The target is thioredoxin-dependent peroxiredoxin from Mucoromycotina.

Target sequence: MTSIPTSETQRRIPNGTLQHVPYDPNEDLKACPIPQPYKIHEQLKGKKAVIFGIPGPFTPGCSNTHVPGFLTSRDALQAKGISEVVCLSVTDGFVMNAFGKVSDAKDKIIMAGDGSAEYCKALGLDQDLTKNGMGIRSKRFAIVVDDLVVKYIGVEQQRGVTVSGAEAVLAKL

Starting minibinder: QPASNMSPEQRDFLELLLEFAQEHLRELPASDREARRHTEAMIRSIRARLAGGPTNDAPPVLP

The two are predicted to dock like this:
């Protein structure tokens, strides 16, 4: 079977700006630092990275499985050349910072907000959870890039973490 | 809302996403009807975005 996509196409992840709070080990739990831009192309140029999307911080699949899986695998990912792991969600950077503190993400995972859903929509990875009281959110996914060139995309088509989890990403590295 | 002013880079990524979704569908067992149905809906949604028309959202996948 011919693999699609191939590295010959050199298709890059679209640029966009997320909002995040840089990790500060001295940050008080109750502090609410102002989020700063996380500009996808500027931050990830020259790096091998994983960008994974969660439908919502503080939700069962995200809090209990997806984020912990990437935390547990962070050293294995690093050993395979991944220098940056970004978790994005359609919410603001204040919420994502609080989620990172609760999840003990530290400097291992950058917690980034796509508060307007603009980036998720540009990727075609948004979904409408309005009937669930959540509004427009991202799908659950993982993307691997190498110097912005997309090497892998996994999008969950059912509840659960399979093709978008750290194990699936490691298998493709 | 349809993407009416799509950049070339965004179009390239959506075409790539379409290719990944199509490959995923080919690899799914025929017996996995729910995953196939969701993947087919995602393919239709991506094609609608590329055409600039209204997107027919796939059924949501709960968190």
């Amino acid at each position: 079977m011919t693999s699609i996509p191939t590295s010959e196409t050199q298709r890059r992840i679209p640029n966009g700006t997320l909002q995040h709070v840089p990790y500060d080990p001295n940050e008080d739990l109750k502090a609410c630092p102002i989020p700063q831009p996380y500009k996808i192309h500027e931050q990830l140029k020259g790096k091998k990275a994983v960008i994974f999307g969660i439908p919502g911080p503080f939700t069962p699949g995200c809090s209990n499985t997806h984020v912990p899986g990437f935390l547990t695998s962070r050293d294995a990912l690093q050993a395979k050349g991944i220098s940056e792991v970004v978790c994005l969600s359609v919410t603001d950077g204040f919420v994502m910072n609080a989620f990172g503190k609760v999840s003990d993400a530290k400097d291992k995972i950058i917690m980034a907000g796509d508060g307007s859903a603009e980036y998720c929509k540009a990727l075609g990875l948004d979904q409408d959870l309005t009937k669930n009281g959540m509004g427009i959110r991202s799908k659950r996914f993982a993307i691997v890039v190498d110097d912005l060139v997309v090497k892998y995309i996994g999008v969950e088509q059912q509840r659960g973490v399979t093709v978008s989890g750290a194990e699936a990403v490691l298998a493709k590295l | 809302q349809p993407a009416s002013n799509m950049s070339p880079e965004q179009r390239d990524f959506l075409e790539l996403l379409l290719e990944f979704a199509q490959e995923h569908l080919r690899e799914l067992p025929a017996s996995d009807r729910e995953a196939r149905r969701h993947t087919e809906a995602m393919i239709r949604s991506i094609r609608a975005r590329l055409a600039g028309g209204p997107t027919n959202d796939a059924p949501p996948v709960l968190p």

All structures and outcomes here are computed predictions about the binding interface, not measurements.

The first step mutates the binder's leucine 16 to tryptophan and glutamate 27 to phenylalanine, and the variant's predicted binding falls far below that of the starting design. Leu16, on helix 1, lies against the target's Arg11, Val150 and Ile153, while the binder's Glu27 has no consistent partner. The variant cannot be placed reliably on the target, so there are no new contacts to read. Tryptophan may be too bulky here, but the two mutations cannot be separated. The start remains the parent, meaning the best design so far, on which the next step builds.

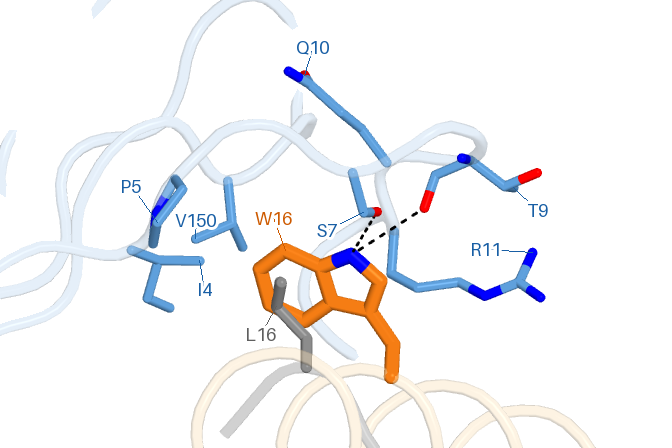
Leucine 16 to tryptophan near the target's Arg11 and Val150, with the old side chain gray, the new one orange and target residues blue. Here and below, any dashes link polar atoms that lie close in one sampled model; a bond that most other predictions lack is treated as absent in the text.

Mutating histidine 38 to asparagine increases the binder's predicted affinity. On helix 2, His38 rests against the target's Gln157. Asn38 keeps that contact and adds a hydrogen bond to the Gln157 backbone, probably because its short amide suits the spacing better than the ring does. The binder's Met42 also picks up the target's Lys139. This variant becomes the parent.

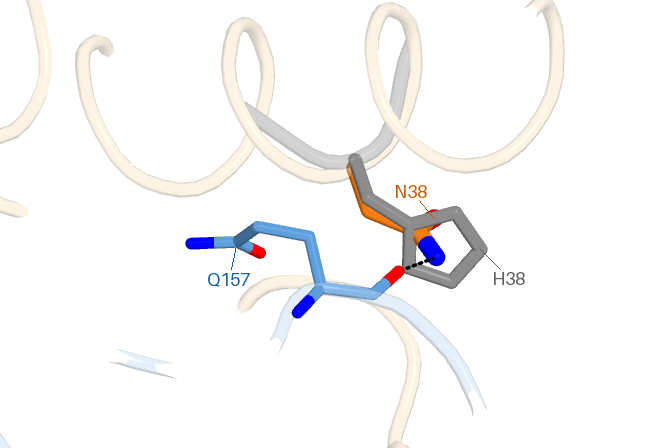
Histidine 38 to asparagine beside the target's Gln157.

Against the parent, the variant with glutamate 19 to glutamine and arginine 49 to asparagine loses on predicted affinity. Glu19 forms a salt bridge with the target's Arg11, which neutral Gln19 only grazes. Arg49, on helix 2, pairs with the target's Asp126, lies against Gly124 and hydrogen-bonds to the Lys121 backbone, and the much shorter Asn49 does none of this. Either lost charge pair could be responsible, and neither mutation is kept.

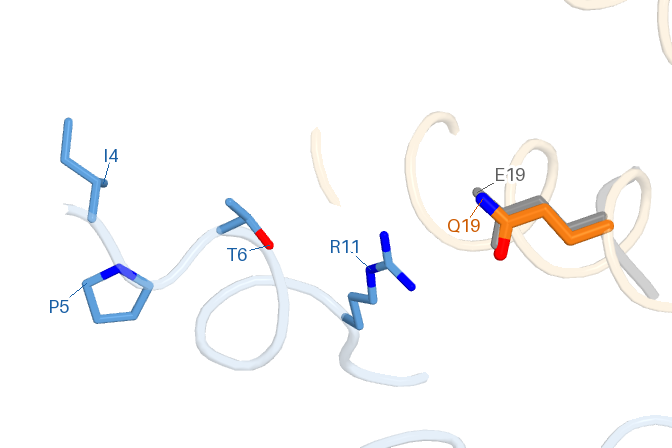
Glutamate 19 to glutamine near the target's Pro5 and Arg11.

Next come glycine 53 to leucine and valine 61 to isoleucine, which together enhance modelled binding. Both sit in the binder's C-terminal loop. Position 53 makes no lasting contact with the target before or after. Ile61, like valine, makes a backbone hydrogen bond to the target's Gln127 and leans on Gln157 and Gln158. The binder's Pro63 gains a backbone hydrogen bond to the target's Arg159, so the tail may be better seated, though neither mutation can take the credit alone. Both are carried forward.

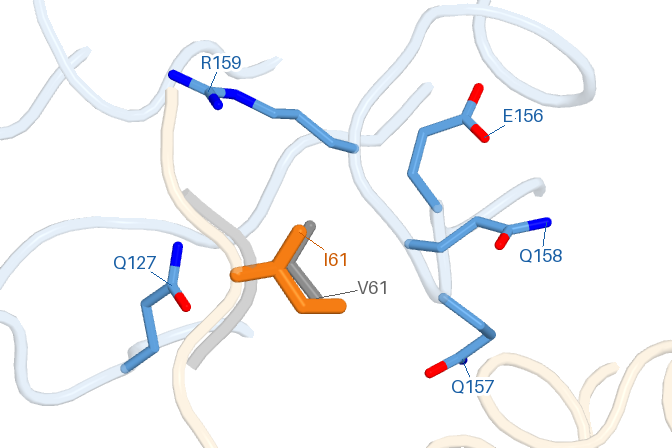
Valine 61 to isoleucine among the target's Gln127, Gln157 and Gln158.

Leucine 16 to phenylalanine with glutamate 19 to valine is predicted to make the binder far inferior to the parent. Phe16 touches the target's Arg11, Val150 and Ile153, but Val19 gives up the Arg11 salt bridge and the contact with Pro5. Along helix 1, the binder's Gln10, Phe13 and Phe20 lose interactions with the target's Ala122, Ile13 and Tyr152, respectively. One reading is that the rigid ring fits only by nudging the helix out of place.

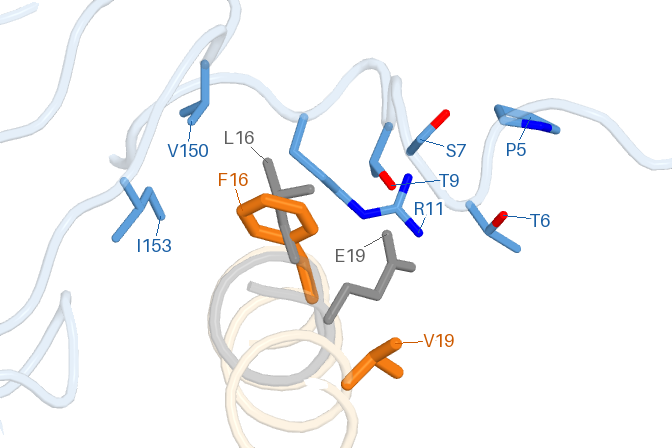
Leucine 16 to phenylalanine and glutamate 19 to valine near the target's Pro5, Arg11, Val150 and Ile153.

With proline 60 to valine, the binder's computed hold is neither tighter nor looser. Val60 keeps the tail's contact with the target's Leu129 and adds Gln127, while hydrogen bonds elsewhere to the target's Gln158 and Arg159 disappear. The gains and losses may cancel. As with any tie here, the parent stays.

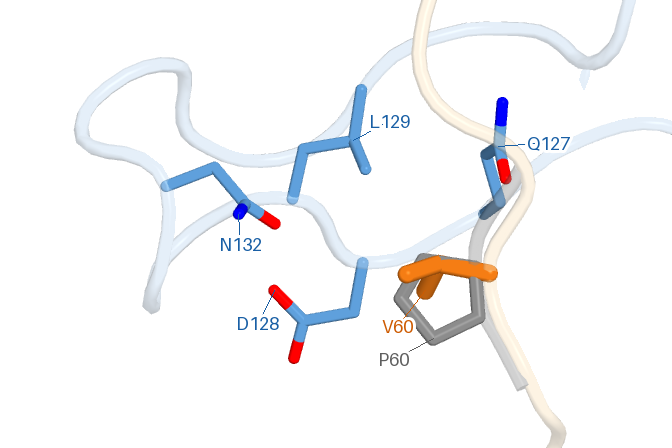
Proline 60 to valine beside the target's Gln127 and Leu129.

The variant combining leucine 16 to aspartate with isoleucine 61 to histidine underperforms the parent in predicted binding. Asp16 trades leucine's nonpolar contacts for a salt bridge to the target's Arg11, while the binder's Glu19 loses its own bridge to that residue. In the tail, His61 lets go of the target's Gln127, Gln157 and Gln158. New contacts from the binder's Phe20 and His24 apparently do not compensate, and either mutation could account for the drop.

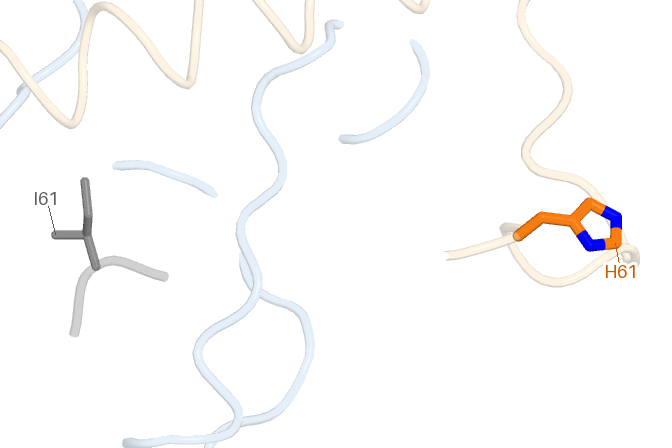
Isoleucine 61 to histidine, with the old binder laid onto the new pose and no target residue near enough to draw.

Introducing arginine 49 to histidine decreases predicted affinity. Arginine's long, positive side chain reaches the target's Asp126, whereas histidine, shorter and mostly neutral, only brushes Lys121 and Gly124. Because this mutation comes alone, it is good evidence that Arg49 matters, most likely through its salt bridge.

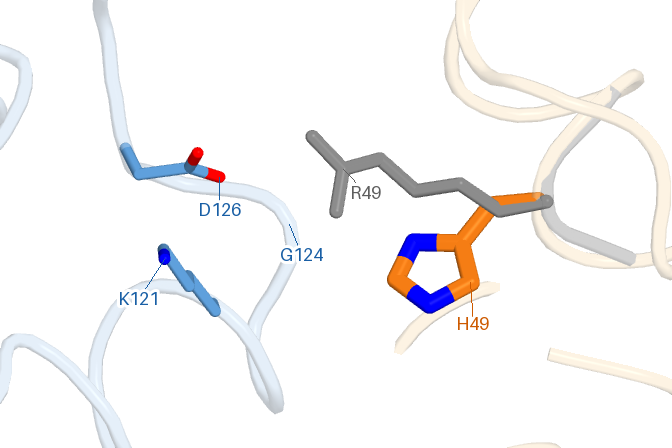
Arginine 49 to histidine with the target's Lys121, Gly124 and Asp126.

Taken alone, glutamate 19 to glutamine ties with the parent on computed affinity. The salt bridge to the target's Arg11 and the contact with Pro5 go at no evident cost, perhaps because water competes well for this charge pair. That points to Arg49 as the costly loss when positions 19 and 49 change together.

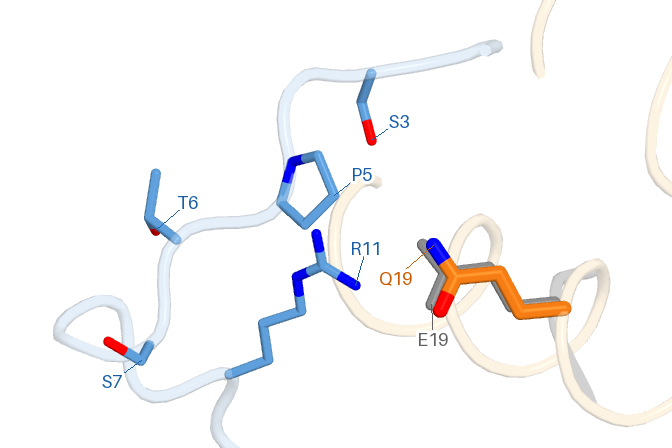
Glutamate 19 to glutamine beside the target's Ser3, Pro5 and Arg11.

The next step is proline 63 to threonine, and modelled binding is essentially unaffected. The binder's terminal proline nestles against the target's Pro55, Thr59 and Met134, with a backbone hydrogen bond to Arg159. Threonine only skims that area, while the binder's Glu9 gains contact with the target's Pro14. The tip of the tail seems to contribute less than its contacts suggest.

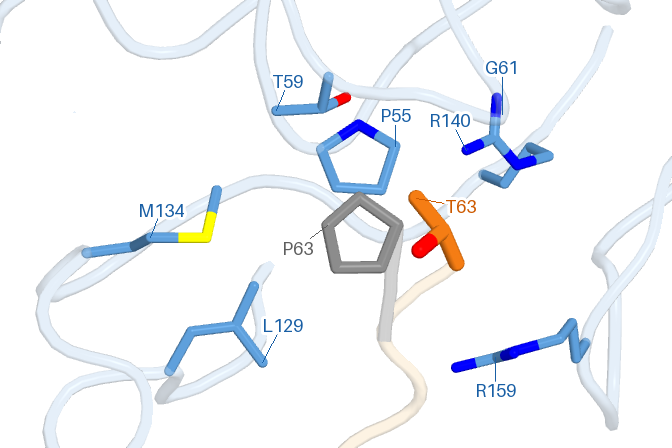
Proline 63 to threonine among the target's Pro55, Thr59, Met134 and Arg159.

Glutamate 34 to histidine plus leucine 62 to threonine is expected to leave the binder inferior to the parent. Glu34 on helix 2 sits against the target's Gln158, and Leu62 in the tail against the target's Asn132. Both replacements make only glancing contact. Looser packing at either site could explain the loss, and this step cannot say which.

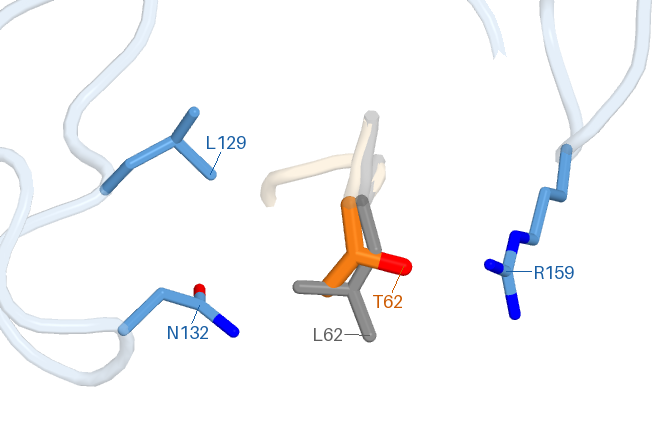
Leucine 62 to threonine near the target's Leu129, Asn132 and Arg159.

With glutamate 9 to leucine and leucine 16 to tyrosine, the predicted hold is far looser. Leu9 cannot keep glutamate's salt bridge to the target's Arg12 and touches Ala122 instead. Tyr16 meets the target's Arg11, Val150 and Ile153, but the binder shifts, and its Gln10, Asp12 and Phe13 each lose an interaction. Every aromatic tried at position 16 so far accompanies a large drop, which suggests crowding, although each comes with a second mutation.

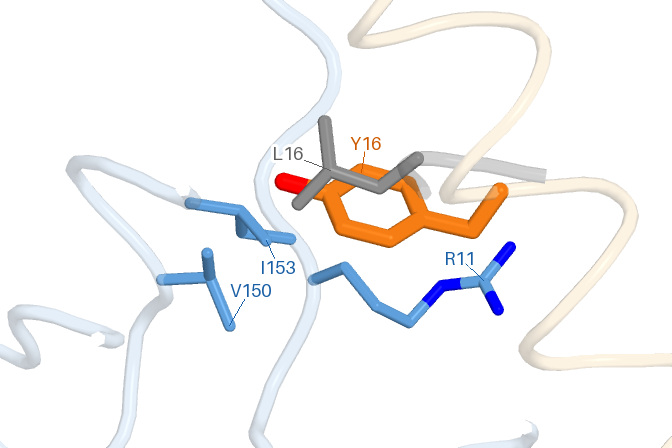
Leucine 16 to tyrosine against the target's Arg11, Val150 and Ile153.

The alanine 35 to glutamate variant parallels the parent in predicted binding. From helix 2, the longer side chain adds contact with the target's Gln157 and a hydrogen bond to Gln158. However, the binder's Asp32 and Glu34 both release that same Gln158, so this looks like an exchange of partners with no net gain.

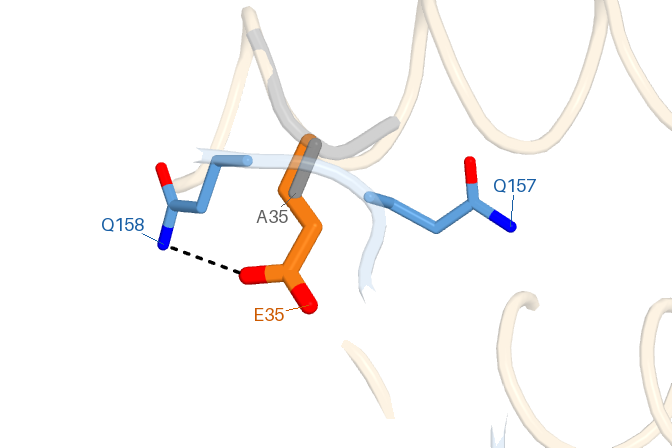
Alanine 35 to glutamate beside the target's Gln157 and Gln158.

Introducing arginine 49 to asparagine together with proline 63 to leucine lowers computed affinity. Leu63 still lies against the target's Thr59 and Met134 and makes a backbone hydrogen bond to Arg140 in place of Arg159. Asn49 loses the target's Gly124 and Asp126 entirely. Given the single mutations at these positions, removing Arg49 is the likelier cause.

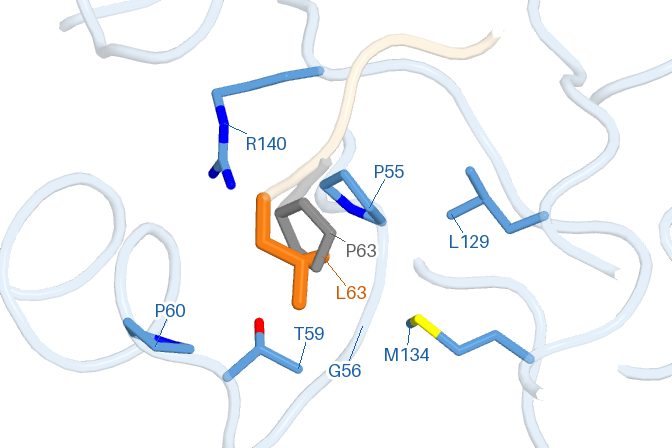
Proline 63 to leucine near the target's Thr59, Met134 and Arg140.

Against the parent, glutamate 23 to serine comes out level on predicted affinity. Glu23 on helix 1 touches Ser3 near the target's N-terminus, and the shorter serine has no regular partner. That contact appears dispensable.

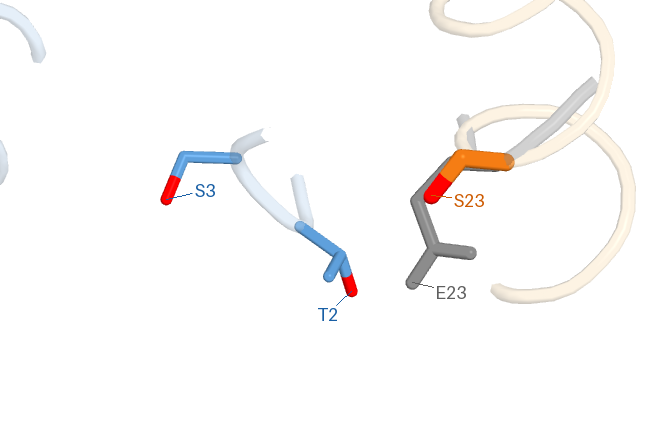
Glutamate 23 to serine near the target's Thr2 and Ser3.

Now consider alanine 21 to methionine, which enhances predicted binding. Ala21 on helix 1 does not engage the target, but methionine's long, flexible side chain reaches the target's Val155, already touched by the binder's Met42. This plausibly extends the hydrophobic interface without crowding it. The binder's Glu9 also gains contact with the target's Pro14 and a hydrogen bond to the Asn15 backbone. This variant becomes the parent.

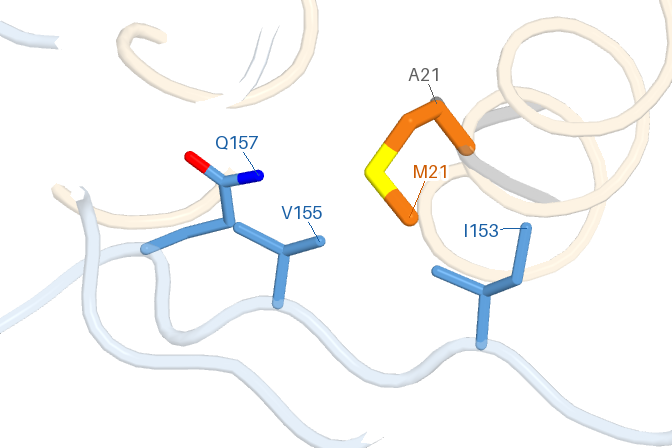
Alanine 21 to methionine with the target's Ile153, Val155 and Gln157.

Alanine 35 to leucine is predicted to put the binder on par with the parent. Leu35 touches the target's Gln157 as well as Gln158, while the binder's Arg49 loses its hydrogen bond to the backbone of the target's Lys121. Extra size at position 35, charged or nonpolar, seems to be tolerated without helping.

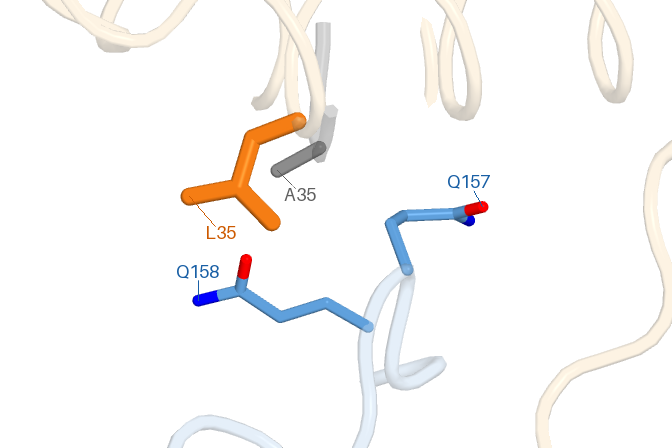
Alanine 35 to leucine beside the target's Gln157 and Gln158.

After leucine 62 to lysine, the modelled hold is about as tight as before. Leucine's contact with the target's Asn132 fades to a light touch, and the neighboring Pro63 loses its hydrogen bond to the target's Arg159. Leucine is evidently not essential here, so the earlier drop with His34 and Thr62 may stem from the histidine or from something particular to threonine.

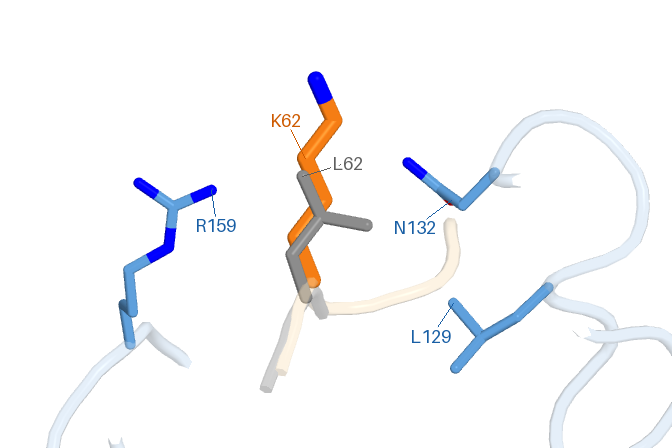
Leucine 62 to lysine near the target's Leu129, Asn132 and Arg159.

The variant with glutamine 10 to valine and phenylalanine 20 to aspartate roughly matches the parent in predicted binding. Val10 loses the hydrogen bond to the target's Ala122 backbone but sits against Ala122 and Pro14. Asp20 gives up nearly all of phenylalanine's contact with the target's Tyr152 and Ile153. The contacts do not readily explain the tie, though one mutation may offset the other. Neither is kept.

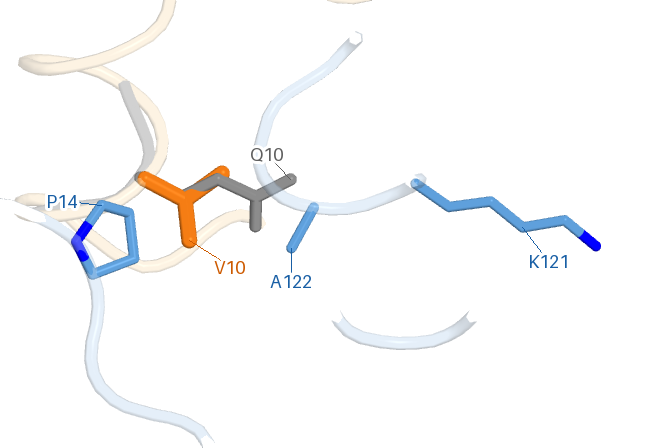
Glutamine 10 to valine near the target's Pro14, Lys121 and Ala122.

The best design of the series carries alanine 21 to methionine, histidine 38 to asparagine, glycine 53 to leucine and valine 61 to isoleucine. It is predicted to bind far better than the start, with a confidently modelled interface.

Final sequence: QPASNMSPEQRDFLELLLEFMQEHLRELPASDREARRNTEAMIRSIRARLAGLPTNDAPPILP

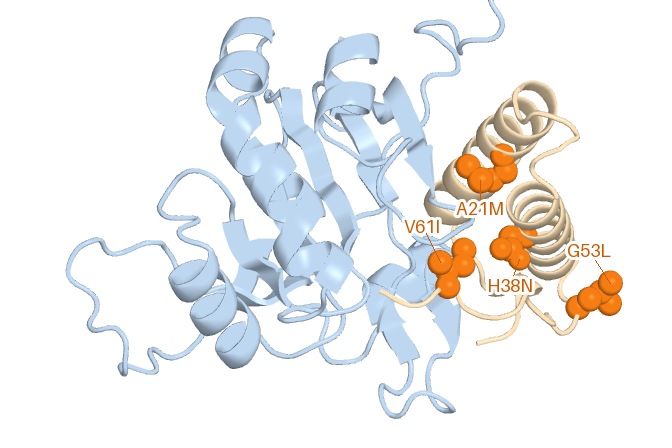
The whole final complex, with the target pale blue, the binder pale orange and the side chains that differ from the start as orange spheres.

For this target, the predictions favor a hydrophobic face on helix 1, with the binder's Phe13, Leu16, Leu17 and Met21 covering the target's Leu123, Leu125, Val150, Ile153 and Val155. The case for Phe13 and Leu17 rests on contacts alone, since neither is mutated. Position 16 does best with leucine, and position 21 benefits from a long, flexible nonpolar side chain. On helix 2, the predictions favor a short amide at 38 to bond with the target's Gln157 backbone, and arginine at 49 to reach the target's Asp126. In the tail, they favor a branched hydrophobic residue at 61, with isoleucine's advantage seen only alongside Leu53.

They argue against shortening or neutralizing Arg49 and, on the evidence of paired mutations, against aromatics or aspartate at 16 and histidine at 61. Binder positions 19, 23, 35, 60, 62 and 63 tolerate the single mutations tried, but none of those improves predicted binding, even where it adds a contact.